# A nanobody against a MaoC-like dehydratase domain, mutation by mutation

We start with a nanobody of 116 residues, modelled with its CDR2 and CDR3 loops against a largely hydrophobic patch of our target, the N-terminal of MaoC-like dehydratase domain-containing protein from a Rhodobiaceae bacterium.

Target sequence: MLNLNAINYEFPGDSFIIDKKTNELVSLSTGKQTSINIDNNDSHQIFSLIAMSHSGISLDELFKLLDFDVSKGPMLGQCDISFNSKIMLNQKYDVKGRIISLDHKKSKKIGDIDIVKFVVEIILEKEKIVSAEYTLILPC

Starting nanobody: QVQLVESGGGLVQPGGRLRLSCAASGFTSIPDATQWYRQSPGTERELVAAIDKNGWLFDYGDSVKGRFTISRDNAKTTVYLEMNSLKPEDTATYYCSAFQKLVFYWGRGTQVTVSS

Structure prediction before any mutation:
């Protein structure tokens, strides 16, 4: 049984800046891209990965917090990402995350499961620029 | 010097399986994330799957979900892409990429051809 006290647990987070040098390295790596552009579909997917990598929490730490037995085969499911503003060079962004819900469901295919939803947000000052909602599927 | 070396590509029939490997060297610690991209001639590179330093697994693109699995060895120096139920549209050059502190590194790629 998952630890219900984990609801609203706030992840440690982190901060990052995308300067011109970092942006150029990304462009070289992906070929024809010259800058990180959040309107490009490829840029959207990479920002979900950037957001998670700056969340400050590992899978092991999350499973320990949840009292989940990792041998049961956790799966990261749906990620819903939204952009409220463009990400610009030379701005310091903060990354924050939290667990938003814990639900128990029955699945005919894989038996009983727990569904954990959490959000990781990229923030400039007080404005949420990117919001990534993740769904974690934990077999019982 | 950081290096990413892909291997395991080749020619395979539709419905077949391949396992790609990405051997990483020269990093001082495991990268923040390691990911697989693919690219067919005349197209942009497509992000396929990723694994981060904290063990999070990401699947990208509806066309590969349920068929491709990313994993990492216990020594955390090699990342794999297990490809099952291969289709001709999976034909592409597959690139291993990793990033650390938003600096991206790329391998040279390995060719996968799915054809009868």

Numbering runs sequentially along each chain, with no antibody scheme. In CDR2, Trp56 sits among the target's Met52, Leu59, Leu62, Leu76 and Phe118. Beside it, Phe58 covers target Leu49 and Met52, while Asn54 hydrogen-bonds to the target backbone. In CDR3, Phe99 and Leu102 both rest on target Ile50.

Nothing here is measured: every structure and outcome is a computational prediction. We compare each mutant with the best design so far, which we call the template.

## p.Phe58Val

Our first mutation, p.Phe58Val, is predicted to be severely damaging. The binder's ring lies across target Leu49 and Met52, and with valine the nanobody cannot be placed reliably. Valine is hydrophobic too, but probably too short to cover that surface.

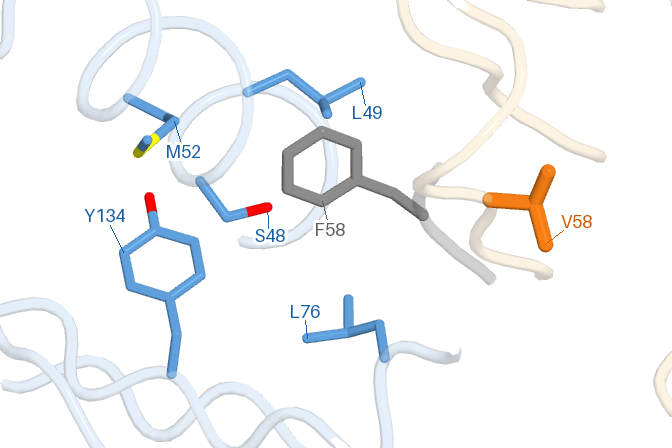
The p.Phe58Val site, with the old side chain gray, the new one orange, and target residues including Leu49 and Met52 blue. These views use one predicted model apiece and draw its polar contacts as dashes; the text counts only contacts that most of the models share.

## p.Leu57Trp

Next door, p.Leu57Trp sharply reduces predicted binding. The binder's leucine only grazes target Leu76, so there is little contact to lose, yet no dependable complex emerges. Perhaps the bulky indole disturbs the loop.

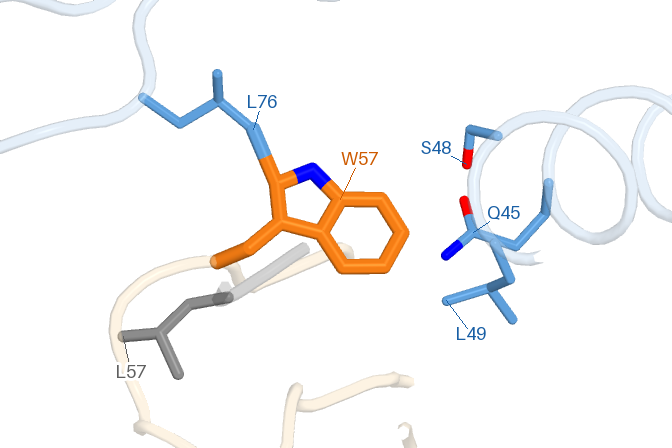
Here is p.Leu57Trp, with target Gln45, Ser48, Leu49 and Leu76.

## p.Lys53Asn and p.Trp56Tyr

With p.Lys53Asn and p.Trp56Tyr together, predicted affinity is far lower. In the template, Lys53 just brushes target Ser53, whereas Trp56 occupies the hydrophobic cluster. The mutant's placement is uncertain. Tyrosine's hydroxyl may suit that cluster poorly, but we cannot separate the two mutations.

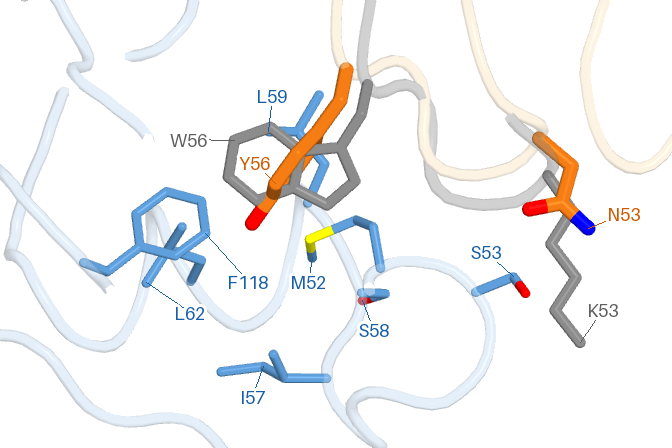
The p.Lys53Asn and p.Trp56Tyr sites, with target Met52, Ser53, Leu59 and Phe118.

## p.Trp56Ser

On its own, p.Trp56Ser is predicted to be highly damaging. We remove the ring that reaches target Met52, Leu59, Leu62, Leu76 and Phe118, and get no convincing binding mode. A small, polar serine presumably leaves those nonpolar side chains uncovered.

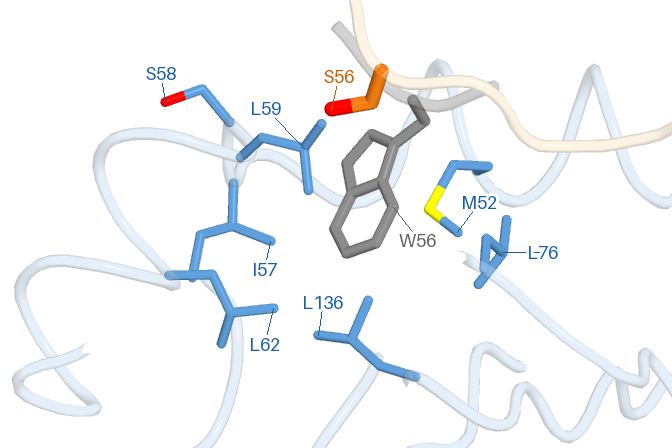
The p.Trp56Ser mutant laid onto the template's pose, near target Met52, Leu59, Leu62 and Leu76.

## p.Leu57Pro

Now take p.Leu57Pro: predicted binding is improved, and this becomes our template. Proline itself only skims target Leu59 and Leu76, but the nanobody shifts. Its Trp56 gains a hydrogen bond to target Asp60 and contact with Phe63, and its Gln35 replaces Ala50 against target Leu49. Binder Asn54 gives up its backbone bond to target Leu59. Proline restricts the backbone, so the benefit may come from loop shape.

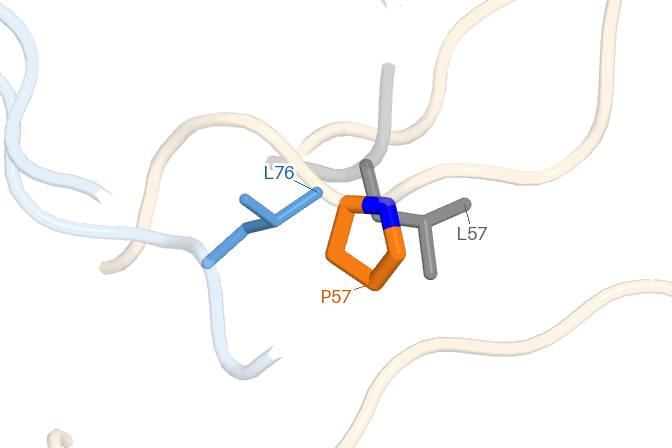
The p.Leu57Pro site beside target Leu76.

## p.Asp52Thr and p.Leu102Gly

The pair p.Asp52Thr and p.Leu102Gly is predicted to be advantageous, and we carry both forward. Where the binder's aspartate hardly reaches target Leu59, threonine nestles against Leu49, Met52 and Ser53, a mixed surface that plausibly suits its methyl and hydroxyl. Binder residue 102 trades side-chain contact with target Ile50 and His54 for a backbone hydrogen bond with Ile36.

The nanobody moves again: its Trp56 loses the contacts it just gained, and its Glu44 escapes the like charge of target Asp42. Either mutation could be responsible.

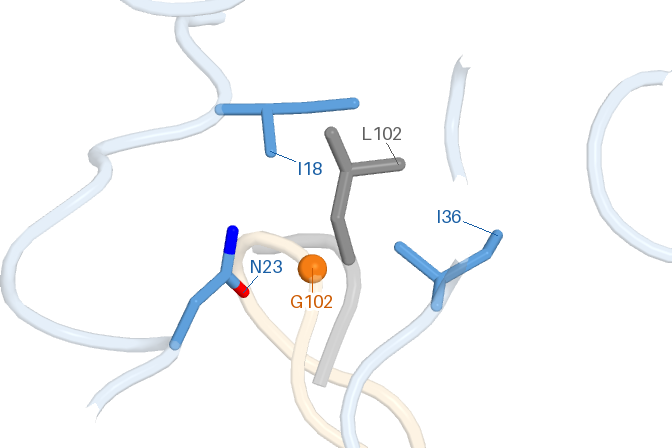
The p.Leu102Gly site, with the old binder laid onto the new pose, near target Ile18, Asn23 and Ile36.

## p.Gly55Phe and p.Phe99Tyr

Combining p.Gly55Phe with p.Phe99Tyr gives much lower predicted affinity. Binder residue 55 goes from grazing target Leu59 to lying on Met52. Binder residue 99 keeps target Ile50 but leaves Ile36 and Ile46 for Ser53 and a hydrogen bond to His54. As the complex rearranges, binder Thr52 loses target Met52 and Ser53, and binder Asn54 loses its bond to the Met52 backbone. Those losses may outweigh the new contacts.

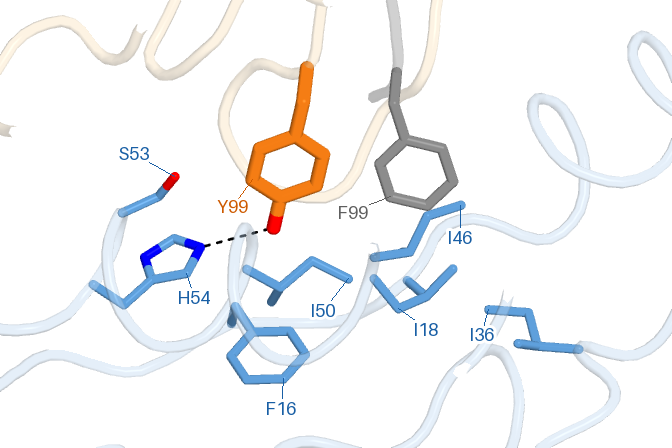
Here is p.Phe99Tyr, with target Ile36, Ile46, Ile50, Ser53 and His54.

## p.Trp56Phe and p.Lys101Arg

For p.Trp56Phe with p.Lys101Arg, predicted affinity is higher, so both join the template. Phenylalanine forfeits tryptophan's hydrogen bond to the target Ile57 backbone, but keeps its other neighbours and adds Leu76. A plain nonpolar ring seems sufficient here. Arginine loses lysine's backbone hydrogen bond to target Thr22 and sits loosely by Ile17, Ile18 and Asp19. We cannot credit either mutation alone.

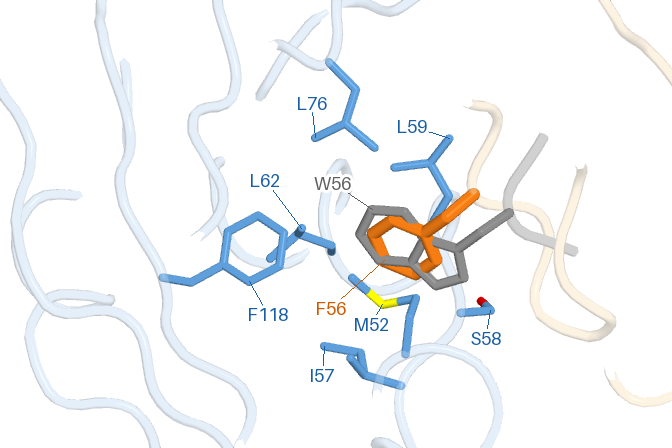
The p.Trp56Phe site among target Met52, Leu59, Leu62, Leu76 and Phe118.

## p.Thr52Ser and p.Arg101Leu

Predicted binding is greatly reduced by p.Thr52Ser with p.Arg101Leu, and the mutant has no well-defined position. Serine lacks the methyl that may help threonine fit against target Leu49 and Met52. Leucine removes a positive charge near target Asp19, although that contact is faint. Either loss could matter.

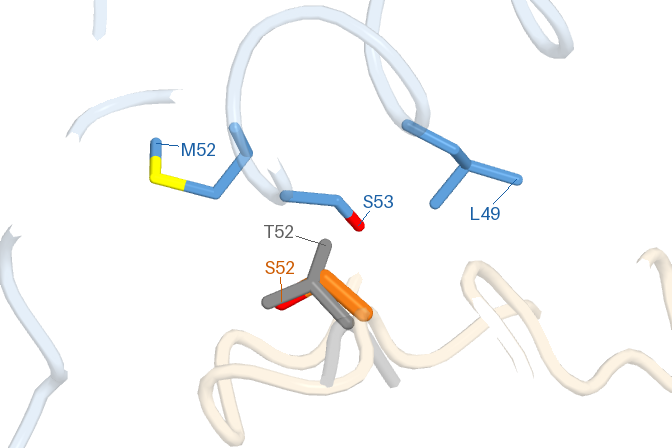
The p.Thr52Ser site, with target Leu49, Met52 and Ser53.

## p.Phe56Asp

The mutation p.Phe56Asp is predicted to be very damaging. The binder's ring is surrounded by target Met52, Leu59, Leu62, Leu76 and Phe118, and aspartate yields no trustworthy complex. Burying a charge there is likely costly, on top of losing the ring.

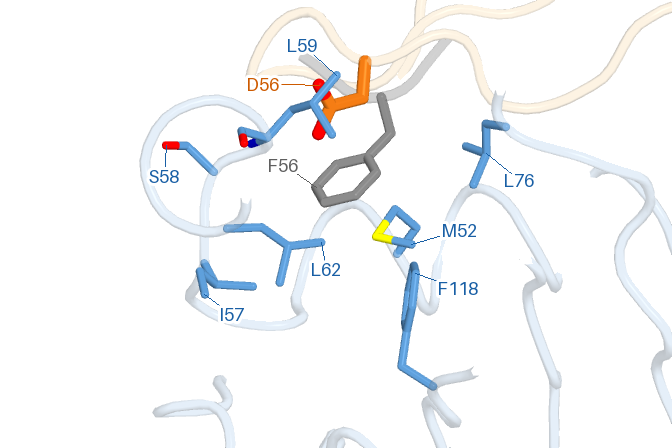
The p.Phe56Asp mutant laid onto the template's pose, with target Met52, Leu59, Leu62 and Phe118.

## p.Asn54Asp and p.Phe58Pro

With p.Asn54Asp and p.Phe58Pro, predicted affinity falls steeply, and the docking is unreliable. The template's Asn54 hydrogen-bonds to target Ser55 and the backbone of Met52 and Ile57, and aspartate's carboxylate cannot act as a donor. Proline, meanwhile, removes the ring covering target Leu49, Met52, Leu76 and Tyr134. Both are plausible causes.

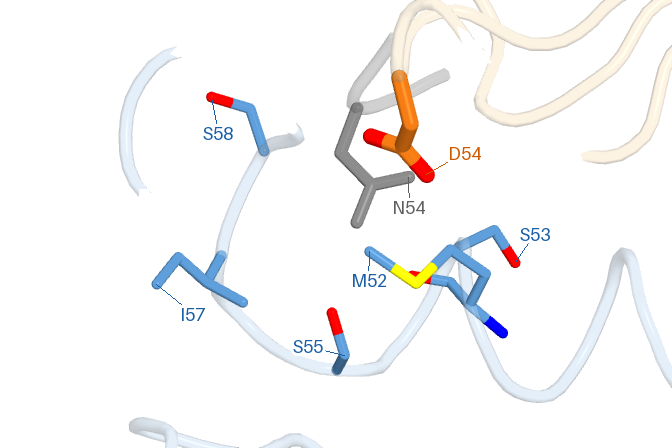
Here is p.Asn54Asp, with target Met52, Ser55 and Ile57.

## p.Phe99Leu

Over in CDR3, p.Phe99Leu improves predicted binding and enters the template. Phenylalanine touches target Ile36, Ile46 and Ile50, while leucine keeps only Ile50. But look at the neighbours. Binder Arg101 now engages target Asp19 through a backbone hydrogen bond and a salt bridge, and binder Phe104 meets target Glu24. The loop's backbone bonds to target Thr34 and Ile36 disappear. The smaller side chain apparently lets CDR3 settle differently.

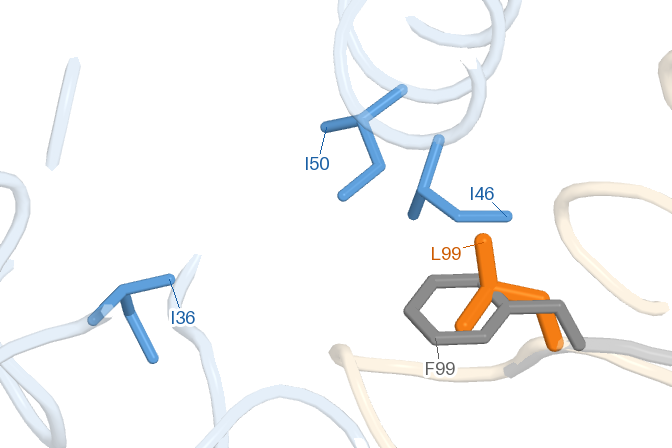
The p.Phe99Leu site, with target Ile36, Ile46 and Ile50.

## p.Ala50Ile and p.Gly102Trp

Together, p.Ala50Ile and p.Gly102Trp are predicted to be severely damaging. The template's Ala50 rests on target Leu49, and its Gly102 backbone bonds to target Asn23. Both replacements add bulk, so crowding is a reasonable guess, though we have no reliable structure to show it.

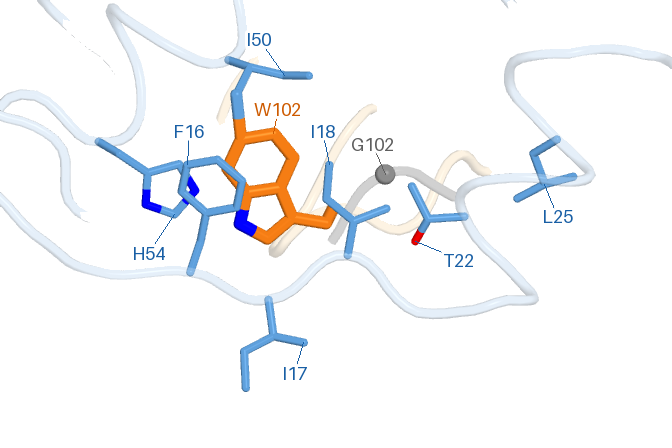
Here is p.Gly102Trp, with target Phe16, Ile18, Thr22 and Ile50.

## p.Gly55Lys and p.Gly102Val

The mutant carrying p.Gly55Lys and p.Gly102Val has far lower predicted affinity. Lysine turns a glancing contact with target Leu59 into a salt bridge with Asp60. Valine exchanges the bond to target Asn23 for contact with Ile18 and Ile36, including a backbone bond to the latter. However, the nanobody shifts, separating its Arg101 from target Asp19 and its Phe56 from target Leu76. The new contacts seem not to compensate.

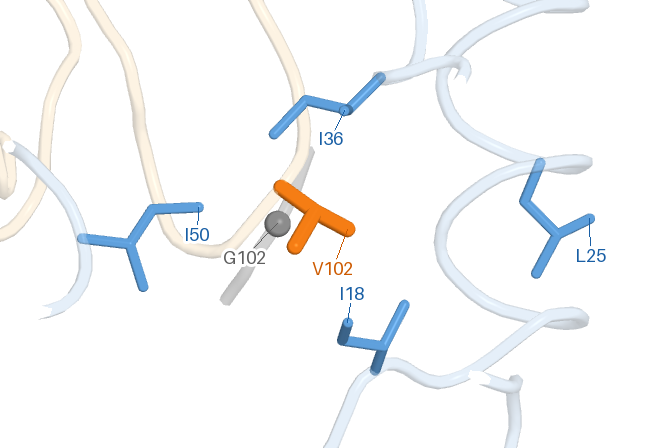
The p.Gly102Val site, with target Ile18, Leu25, Ile36 and Ile50.

## p.Asn54Tyr

Back in CDR2, p.Asn54Tyr strongly reduces predicted binding. Asparagine hydrogen-bonds along the target stretch from Met52 to Leu59, and with tyrosine no clear arrangement emerges. A large ring probably cannot reproduce the compact amide's bonding geometry.

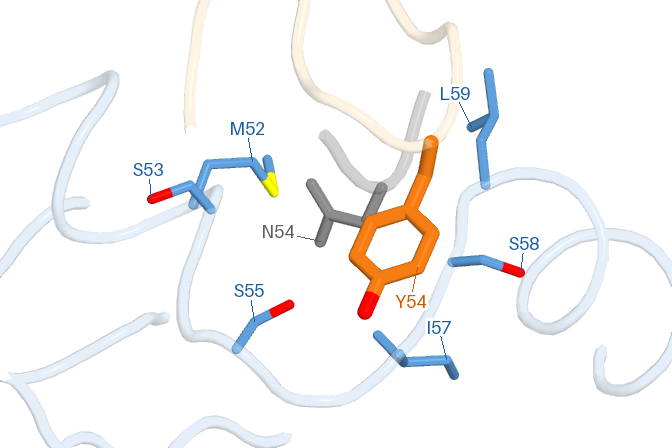
The p.Asn54Tyr mutant laid onto the template's pose, with target Met52, Ser55, Ile57 and Leu59.

## p.Thr52Val and p.Arg101Lys

With p.Thr52Val and p.Arg101Lys, predicted affinity is lower, though less drastically. Valine keeps threonine's contacts with target Leu49, Met52 and Ser53. Lysine keeps the charge but loses the salt bridge and backbone bond to target Asp19, while binder Phe104 and Trp106 lose interactions with target Glu24. That points toward CDR3, although threonine's missing hydroxyl could also contribute.

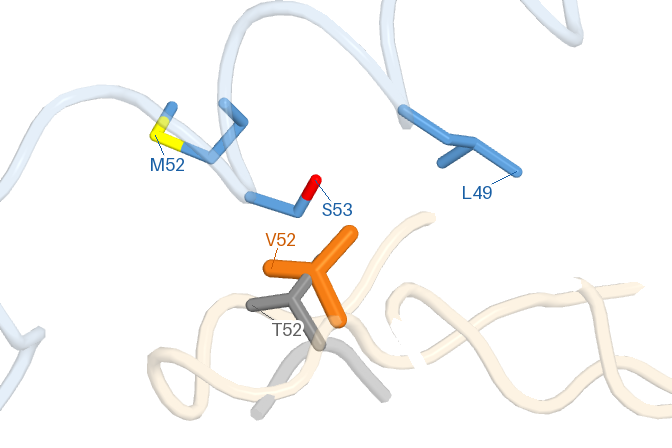
The p.Thr52Val site, with target Leu49, Met52 and Ser53.

## The resulting design and what the target wants

Our best design carries p.Asp52Thr, p.Trp56Phe, p.Leu57Pro, p.Phe99Leu, p.Lys101Arg and p.Leu102Gly. Its predicted binding is greatly improved over the start, and its interface is modelled with confidence.

Final nanobody: QVQLVESGGGLVQPGGRLRLSCAASGFTSIPDATQWYRQSPGTERELVAAITKNGFPFDYGDSVKGRFTISRDNAKTTVYLEMNSLKPEDTATYYCSALQRGVFYWGRGTQVTVSS

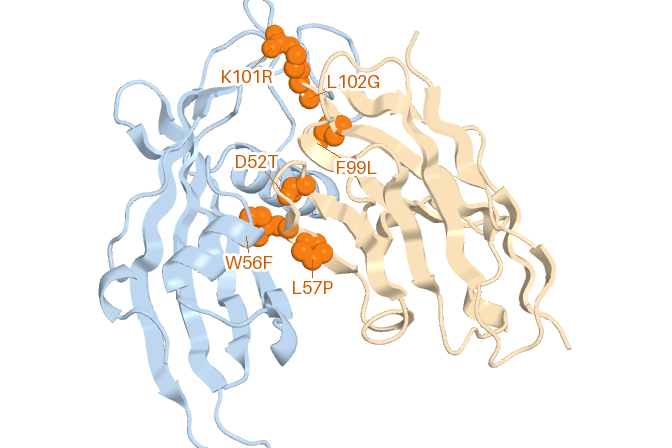
The whole final complex, with the target pale blue, the binder pale orange, and side chains that differ from the start as orange spheres.

So what do the predictions favor? In the binder's CDR2, they favor nonpolar aromatic rings at 56 and 58, over the surface around target Met52, and asparagine at 54 to bond with the target backbone. Proline at 57 helps, probably through loop shape. In CDR3, they favor leucine over phenylalanine at 99, against target Ile50.

More tentatively, because the evidence comes from paired mutations, they favor threonine at binder position 52, arginine at 101 facing target Asp19, alanine at 50, and glycine at 55 and 102.

They advise against small polar or charged residues at binder position 56, shrinking 58, and large rings at 54 or 57. They also disfavor adding bulk to gain a local contact when it displaces the rest of the interface.